# Side-chain requirements for a minibinder against Hexamita inflata caltractin

This site on caltractin from Hexamita inflata mixes exposed hydrophobic side chains with charged and hydrogen-bonding groups. A binder has to cover the nonpolar surface without stripping water from polar neighbours that it cannot pair with. The starting point is a helical minibinder of 94 residues.

Target sequence: MPKYSQEEIEDIFFAKNIRRDGKLFYSELRLALLSVGLDVHNKEIDQYMKQFNKTNDGHLTVEEFTELMNSLFP

Starting binder: MKPETPKEKEAFKQFAGMIDFLNKFLKIGIKYGLLTDEQVEQIKSYYSDYSYNLDQLLFGDEDAPEEIYDYYYKKTKEARKKLVEYVKKLEKEM

Modelled complex:
Amino acid sequence: MPKYSQEEIEDIFFAKNIRRDGKLFYSELRLALLSVGLDVHNKEIDQYMKQFNKTNDGHLTVEEFTELMNSLFP
Amino acid sequence: MKPETPKEKEAFKQFAGMIDFLNKFLKIGIKYGLLTDEQVEQIKSYYSDYSYNLDQLLFGDEDAPEEIYDYYYKKTKEARKKLVEYVKKLEKEM
Repeated sequence: MPKYSQEEIEDIFFAKNIRRDGKLFYSELRLALLSVGLDVHNKEIDQYMKQFNKTNDGHLTVEEFTELMNSLFP
Repeated sequence: MKPETPKEKEAFKQFAGMIDFLNKFLKIGIKYGLLTDEQVEQIKSYYSDYSYNLDQLLFGDEDAPEEIYDYYYKKTKEARKKLVEYVKKLEKEM
């Protein structure tokens, strides 16, 4: 069973998406991952953004964050 | 690999506290009609300035001169102060 349901992933995302625009900044992403116990270096956050942000605009969508979470917690 | 400085750690810790506060403040303020649409958008505008400068500070070019780091640190602190002052003003009006 995957560790996180889609509803849990969305709850984590929107708890940090203060603007409610469906996009997470770098610092919001780092905090979202920290909230589930993953305390990673800023370079790792940068690498996740580059790997999963398909539009390369410096923000993750909820769909991109879902892919990241399922990759990290299969 | 360059270790995170004490200033960067404190700035991120302050951001974490602000996110936790704003998540609750906006949820309650909107649900109970305590914030107007204009007030919500103004909070988001101050928050955007704060989060933008913090991202430049923490995720900017590692090789940037110290002057660039000092600039974004100052801008982050100023933006946080403006956001805090605005929220305090709104709390007095509630």

Binder helix 1 lies across target A15, K16, I18 and L31, while helix 2 runs from target R19 past Y26 and S27 to N42. Each candidate carries replacements in the template, the best binder so far, and is compared with it. All structures and binding effects here are computed, and only experiments could confirm them.

## The target's I18–R20 loop and adjoining helices

K44T+S48Y pushes predicted binding downward. Binder K44 hydrogen-bonds to the backbone of target R19, whereas threonine only rests against that residue. The new tyrosine reaches target R19 and F25, but binder E62 loses its salt bridge to target K43. The added surface may not repay the lost polar contacts, and the starting binder remains the template.

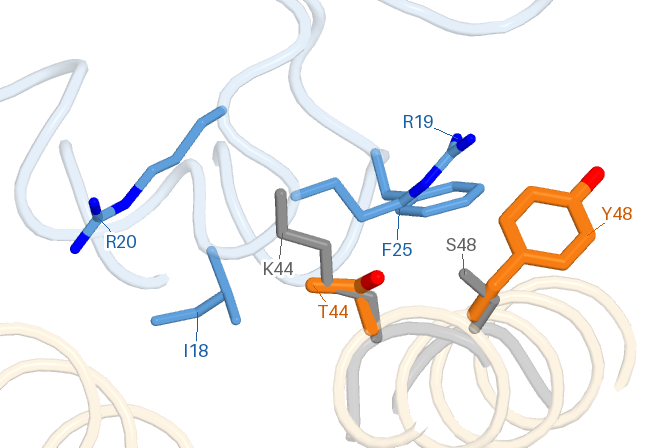
K44T+S48Y near target R19 and F25, with old side chains gray, new ones orange and target residues blue. The close-ups each come from a single predicted structure, whose polar contacts are dashed; a bond that most other predictions lack is treated as absent in the text.

Predicted binding, given I19T+N23H, rises. Binder position 19 still touches target K16, I18 and L31, and position 23 still touches target A15, while binder A16 draws away from target L31. These contacts do not explain the gain. Both replacements enter the template.

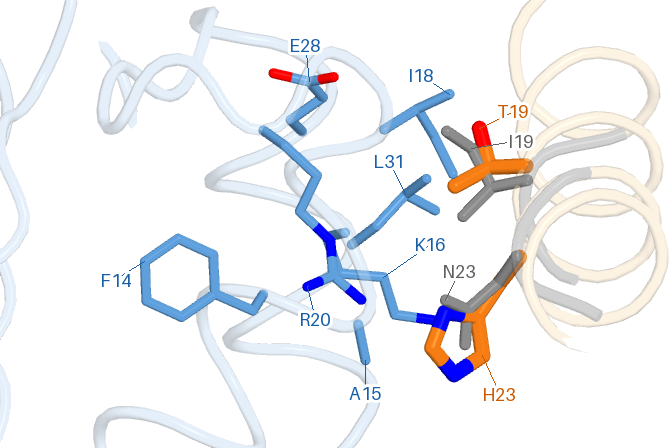
I19T+N23H beside target A15, K16, I18 and L31.

Against the template, F15K+F59Y likely loses on binding, by a large computed margin. The ring of binder F15 covers target S27, E28 and L31, while lysine offers only a hydrogen bond to S27. Binder Y59 keeps the old contacts and adds a hydrogen bond to target N42, so lost nonpolar cover at position 15 is a plausible cost, although it is not isolated.

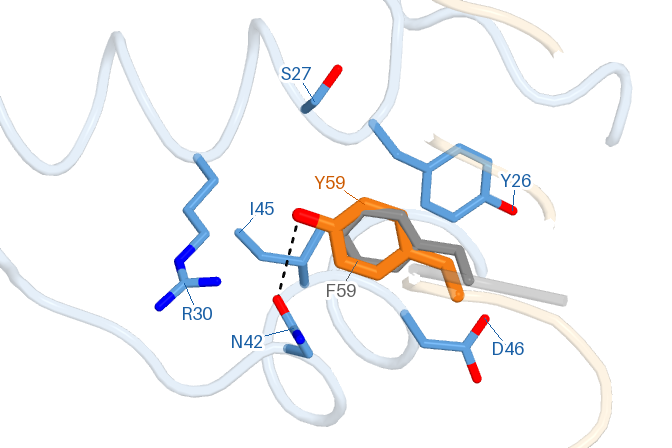
F59Y among target Y26, S27, N42 and I45.

With K2R+A16G+T19V introduced, modelled affinity rises. Valine meets the same target K16, I18 and L31 as threonine but swaps a hydroxyl for a methyl, which may suit this largely nonpolar patch. Binder R2 has no stable partner, G16 only grazes target L31, and L58 gains a backbone hydrogen bond to target N42. The three replacements cannot be separated, and all carry forward.

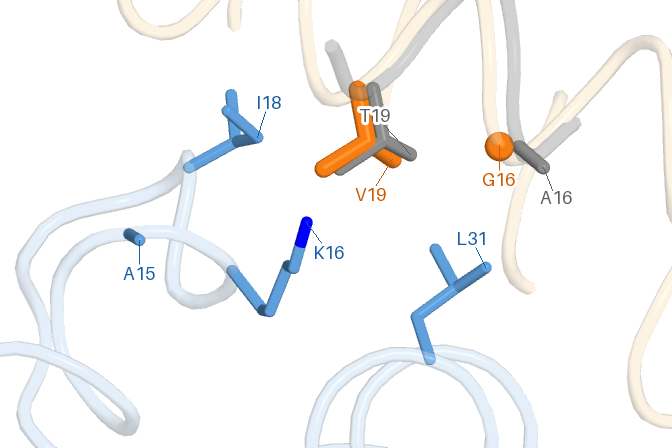
A16G+T19V facing target A15, K16, I18 and L31.

F15E+F59L pushes predicted binding sharply downward. Binder F59 spans target Y26, S27, N42 and I45, but the smaller leucine reaches only Y26. Binder E15 hydrogen-bonds to target S27 and still touches L31, yet it puts an acid where a ring lay against target E28. Either change could be costly, and neither is kept.

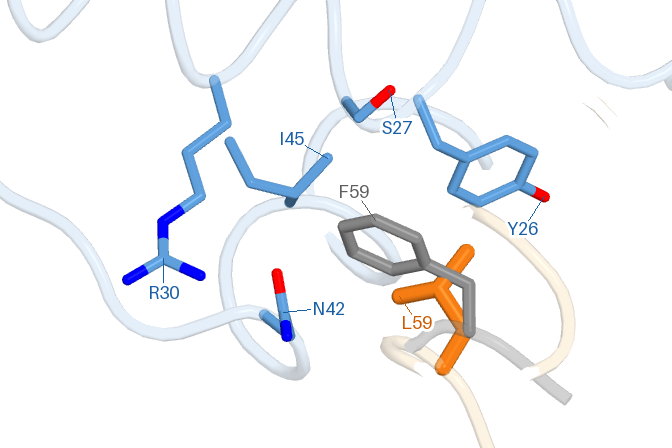
F59L beside target Y26, S27, N42 and I45.

Computed binding, given G16A+K44I, stays about level. Alanine adds contact with target L31, while isoleucine stays against target R19 without the lysine's hydrogen bond to its backbone. The effects may be small or may cancel, and the template is unchanged.

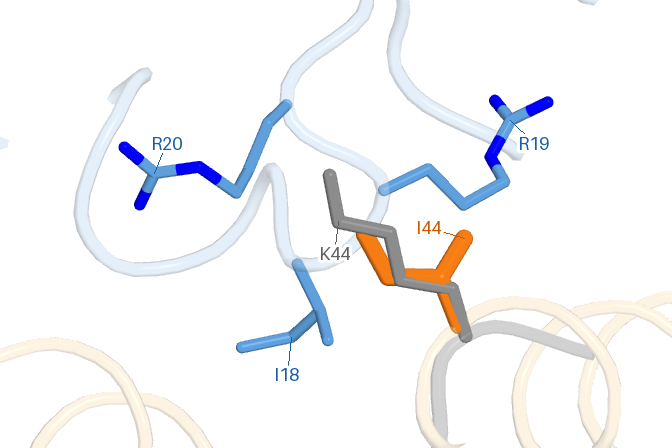
K44I next to target I18, R19 and R20.

## Around target R19, E28 and R30

Against the template, F12D+H23V+Y47K is predicted to lose heavily on binding. Binder D12 forms a salt bridge with target R30, but the contact with target L31 and the bridge from binder E4 to R30 disappear. Binder K47 pairs with target E28 but leaves R19, and V23 gives up the histidine's hydrogen bond to target R20. New charge pairs appear to be poor compensation for aromatic cover.

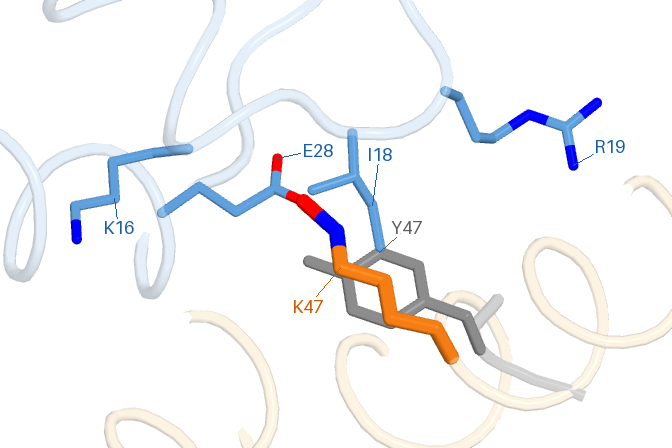
Y47K among target K16, I18, R19 and E28.

With S51D+L54W introduced, expected affinity falls. Binder S51 rests against target F25; aspartate instead bridges to target R19 but also sits near target E28, where repulsion may offset the attraction. The bulky tryptophan hydrogen-bonds to target S27, which leucine only skims, while binder E4 and L58 lose their hydrogen bonds to target N42.

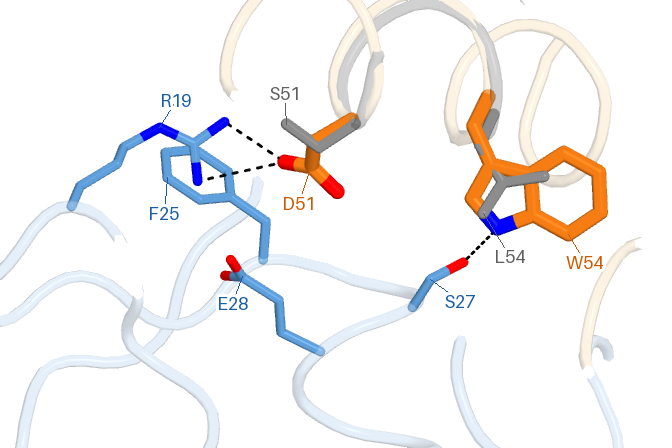
S51D+L54W near target R19, F25, S27 and E28.

K44I+K88E leaves predicted binding essentially where it is. Isoleucine again keeps contact with target R19 without the hydrogen bond, and binder position 88, on helix 3, has no lasting target contact in either form. The lysine's bond therefore seems dispensable. Neither replacement is adopted here.

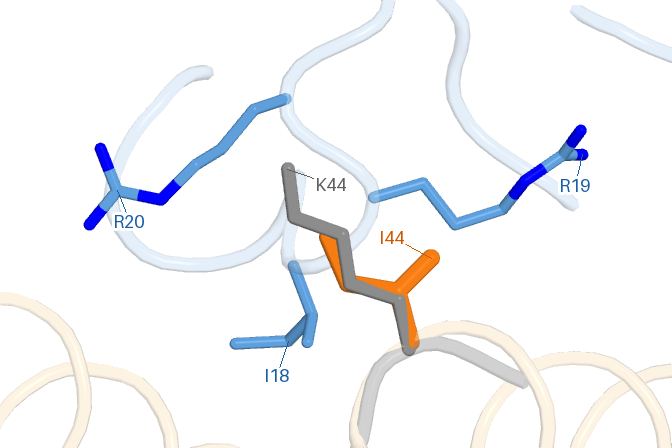
K44I alongside the target loop of I18, R19 and R20.

Modelled binding, given F12N+G16N, drops steeply. Binder F12 lies over target R30 and L31, whereas asparagine hardly reaches R30. Binder N16 does touch target L31, but an amide is probably a poor substitute for a hydrophobic ring against leucine.

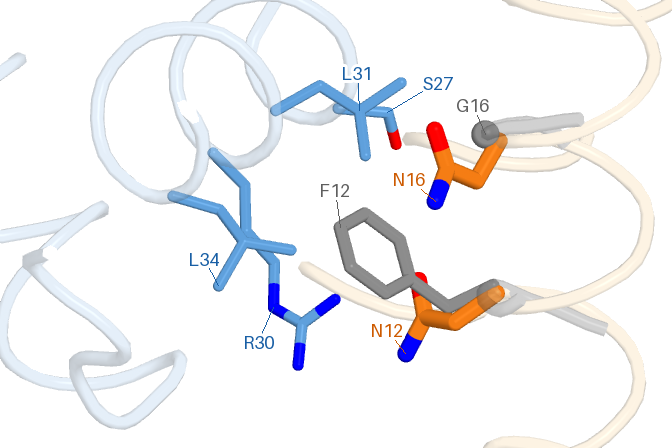
F12N+G16N facing target S27, R30, L31 and L34.

## The flanks at target I18 and S27

Against the template, G16A+L22K+L58M likely loses on binding, by a wide predicted margin. In the template, binder L22 contacts target I18 and L58 makes a backbone hydrogen bond to target N42. The candidate cannot be placed reliably on the target, so its contacts are unknown. A charge beside target I18 could be unfavorable, but that is conjecture.

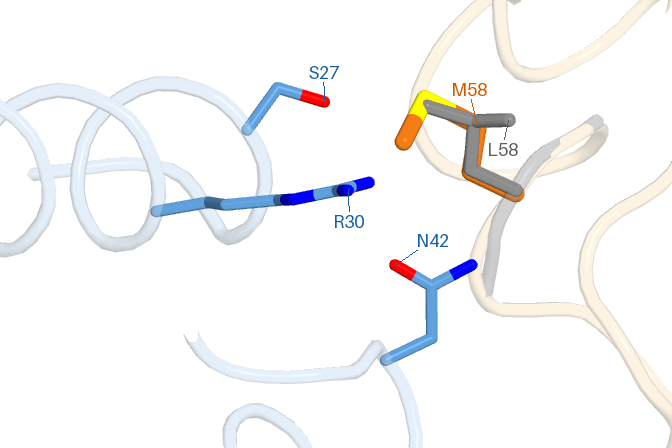
L58M with target S27, R30 and N42.

With L22I+S45T+L54Y introduced, computed affinity falls. Binder I22 still meets target I18, position 45 stays unengaged, and Y54 settles against target S27. Elsewhere, binder Y47, D55 and L58 lose contacts with target R19, Y26 and N42, respectively, which suggests that helix 2 sits less well.

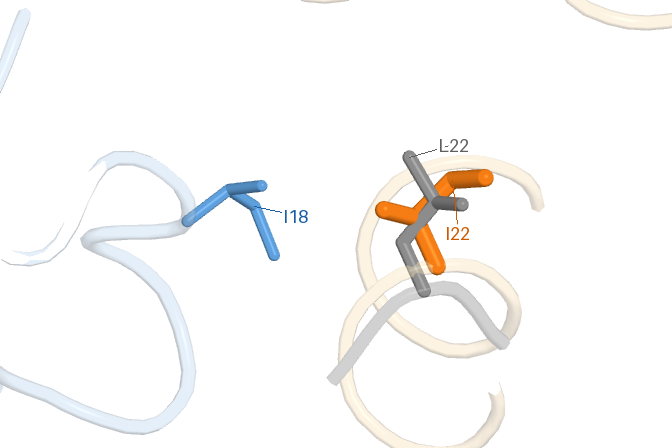
L22I beside target I18.

H23Y+L54Y pushes expected binding downward. Binder Y23 keeps contact with target A15 but lacks the histidine's hydrogen bond to target R20. Binder Y54 again leans on target S27, and E4 loses its bond to target N42. Each candidate with a ring at position 54 loses a bond to N42, hinting that bulk there disturbs this end of the interface.

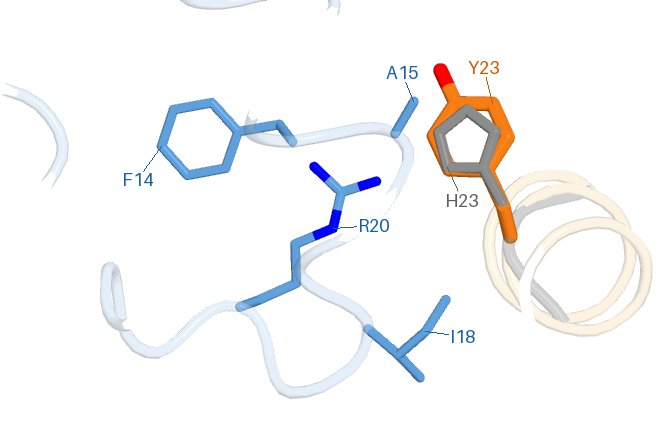
H23Y near target F14, A15, I18 and R20.

## The binder's N-terminal loop and helix 2

Predicted binding, given P3E+K44I, rises. Binder position 3 makes no persistent target contact as proline or glutamate, and I44 touches target R19 as before. Since K44I ties in its other pairings, P3E may contribute, perhaps through loop flexibility or overall charge, but the contacts supply no explanation. Both replacements join the template.

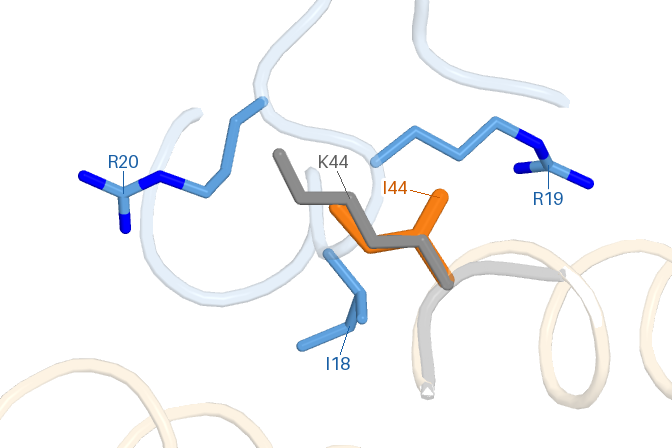
K44I with target I18, R19 and R20.

Against this template, E4Q+Y47N is expected to lose on binding. Binder Y47 lies across target I18, R19 and E28 and hydrogen-bonds to E28, while the short asparagine only brushes I18 and E28. Binder S48 and S51 also lose hydrogen bonds to target R19. Glutamine at binder position 4 reduces the salt bridge with target R30 to a hydrogen bond and releases N42, so both sites may share the cost.

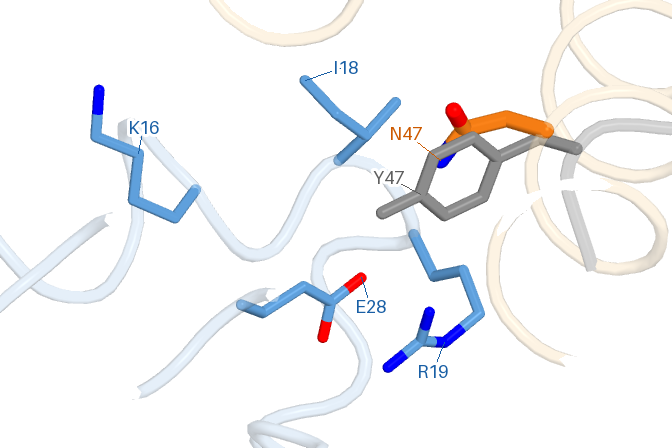
Y47N facing target K16, I18, R19 and E28.

With Y47W+Y52Q introduced, modelled affinity falls. Tryptophan still covers target I18 and R19 but loses the contact and hydrogen bond with E28. Binder position 52 remains at the fringe of target R19. The tyrosine hydroxyl at position 47 may therefore matter alongside its ring.

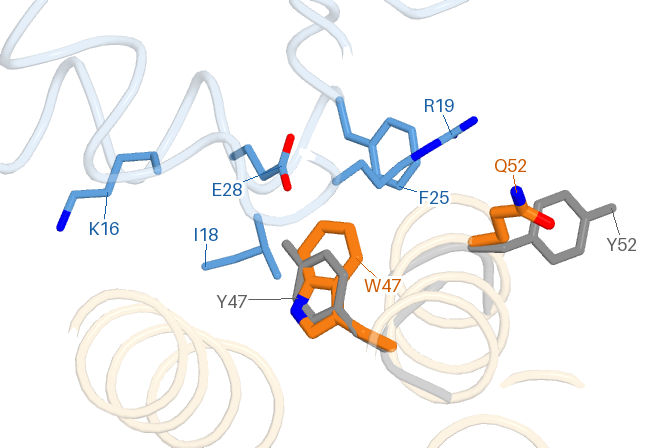
Y47W+Y52Q near target I18, R19, F25 and E28.

## The target's Y26–L31 helix and N42

F12L+F15H pushes computed binding far downward. Binder L12 retains target R30 but no longer reaches L31. Binder H15 touches target S27 and L31 and hydrogen-bonds to S27, but leaves E28. Hydrogen bonds from binder E4 and S48 are also lost. Smaller or more polar side chains seem to cover this helix less well than the phenylalanines.

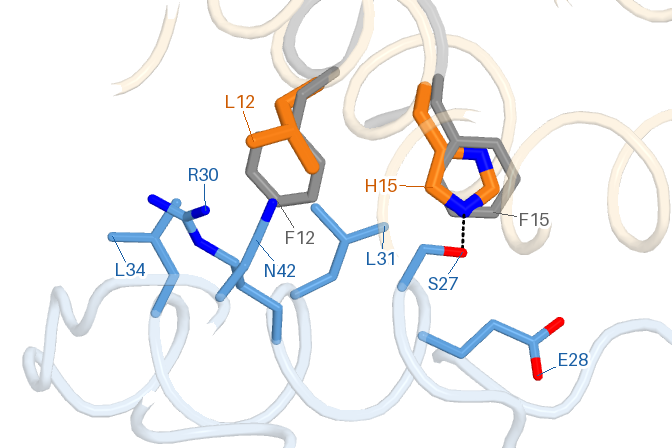
F12L+F15H along target S27, E28, R30 and L31.

Expected binding, given F12L+F59Y, drops. Leucine again misses target L31, while tyrosine preserves the contacts of binder F59 and adds a hydrogen bond to target N42. The decline is milder than with F12L+F15H, suggesting that F59Y is better tolerated than F15H, although its own effect remains unresolved.

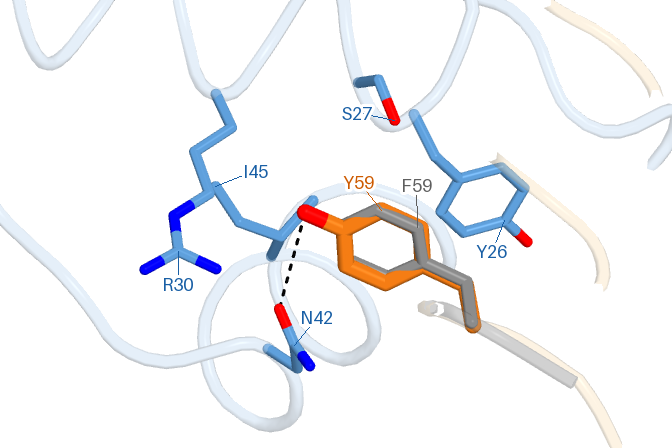
F59Y next to target Y26, S27, N42 and I45.

Against the template, L26F+L54S+L58Q likely loses on predicted binding. Binder F26 gains contact with target I18 and R20. However, binder S54 has no regular partner, Q58 lacks the backbone hydrogen bond to target N42, E4 also loses its bond there, and D55 separates from target Y26. Loosening at this end plausibly outweighs the added surface.

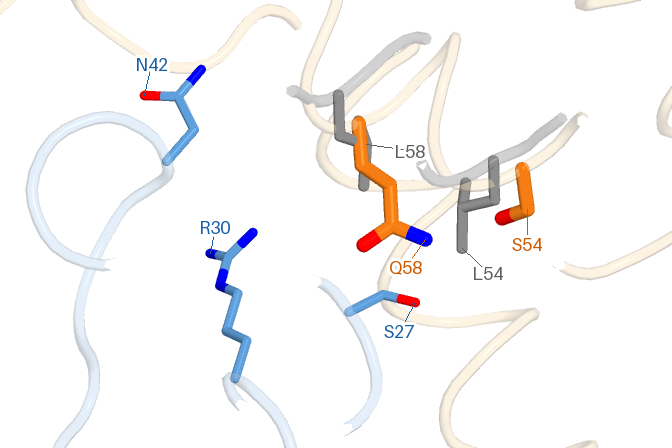
L54S+L58Q near target S27, R30 and N42.

## The whole interface

The best design is the template produced by P3E+K44I. It differs from the start by K2R+P3E+A16G+I19V+N23H+K44I and is predicted to bind far better, with a confidently modelled interface.

Final binder: MREETPKEKEAFKQFGGMVDFLHKFLKIGIKYGLLTDEQVEQIISYYSDYSYNLDQLLFGDEDAPEEIYDYYYKKTKEARKKLVEYVKKLEKEM

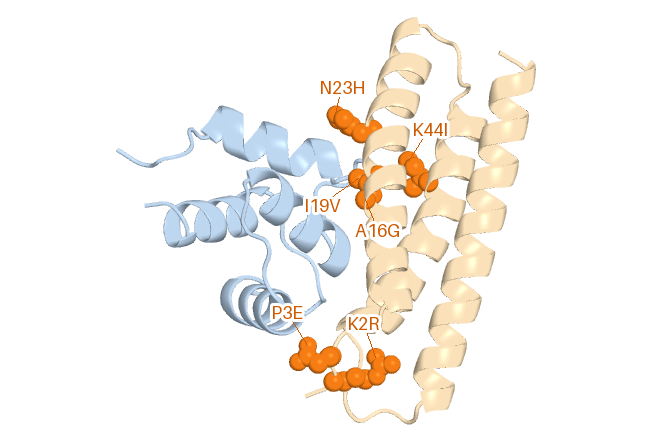
The final complex, with the target pale blue, the binder pale orange and side chains that differ from the start as orange spheres.

The predictions favor an interface carried by aromatic side chains, although every candidate combines replacements and individual roles are inferred. Binder F12 and F15 cover the target helix around L31, and F59 spans target Y26, S27, N42 and I45. Binder Y47 supplies both a ring for target I18 and R19 and a hydroxyl for target E28.

Around these, the favored binder has aliphatic residues at positions 19 and 22 against target I18, histidine at 23 beside target A15, and isoleucine or lysine at 44 along target R19. Its polar anchors are E4 for target R30 and N42, D55 for target Y26 and S27, serines 48 and 51 for target R19, and the L58 backbone for target N42.

The predictions disfavor candidates that replace the aromatic residues with smaller or charged ones, bring an acid close to target E28, or put a bulky ring at binder position 54. On this site, an added salt bridge or hydrogen bond is not expected to make up for lost aromatic cover.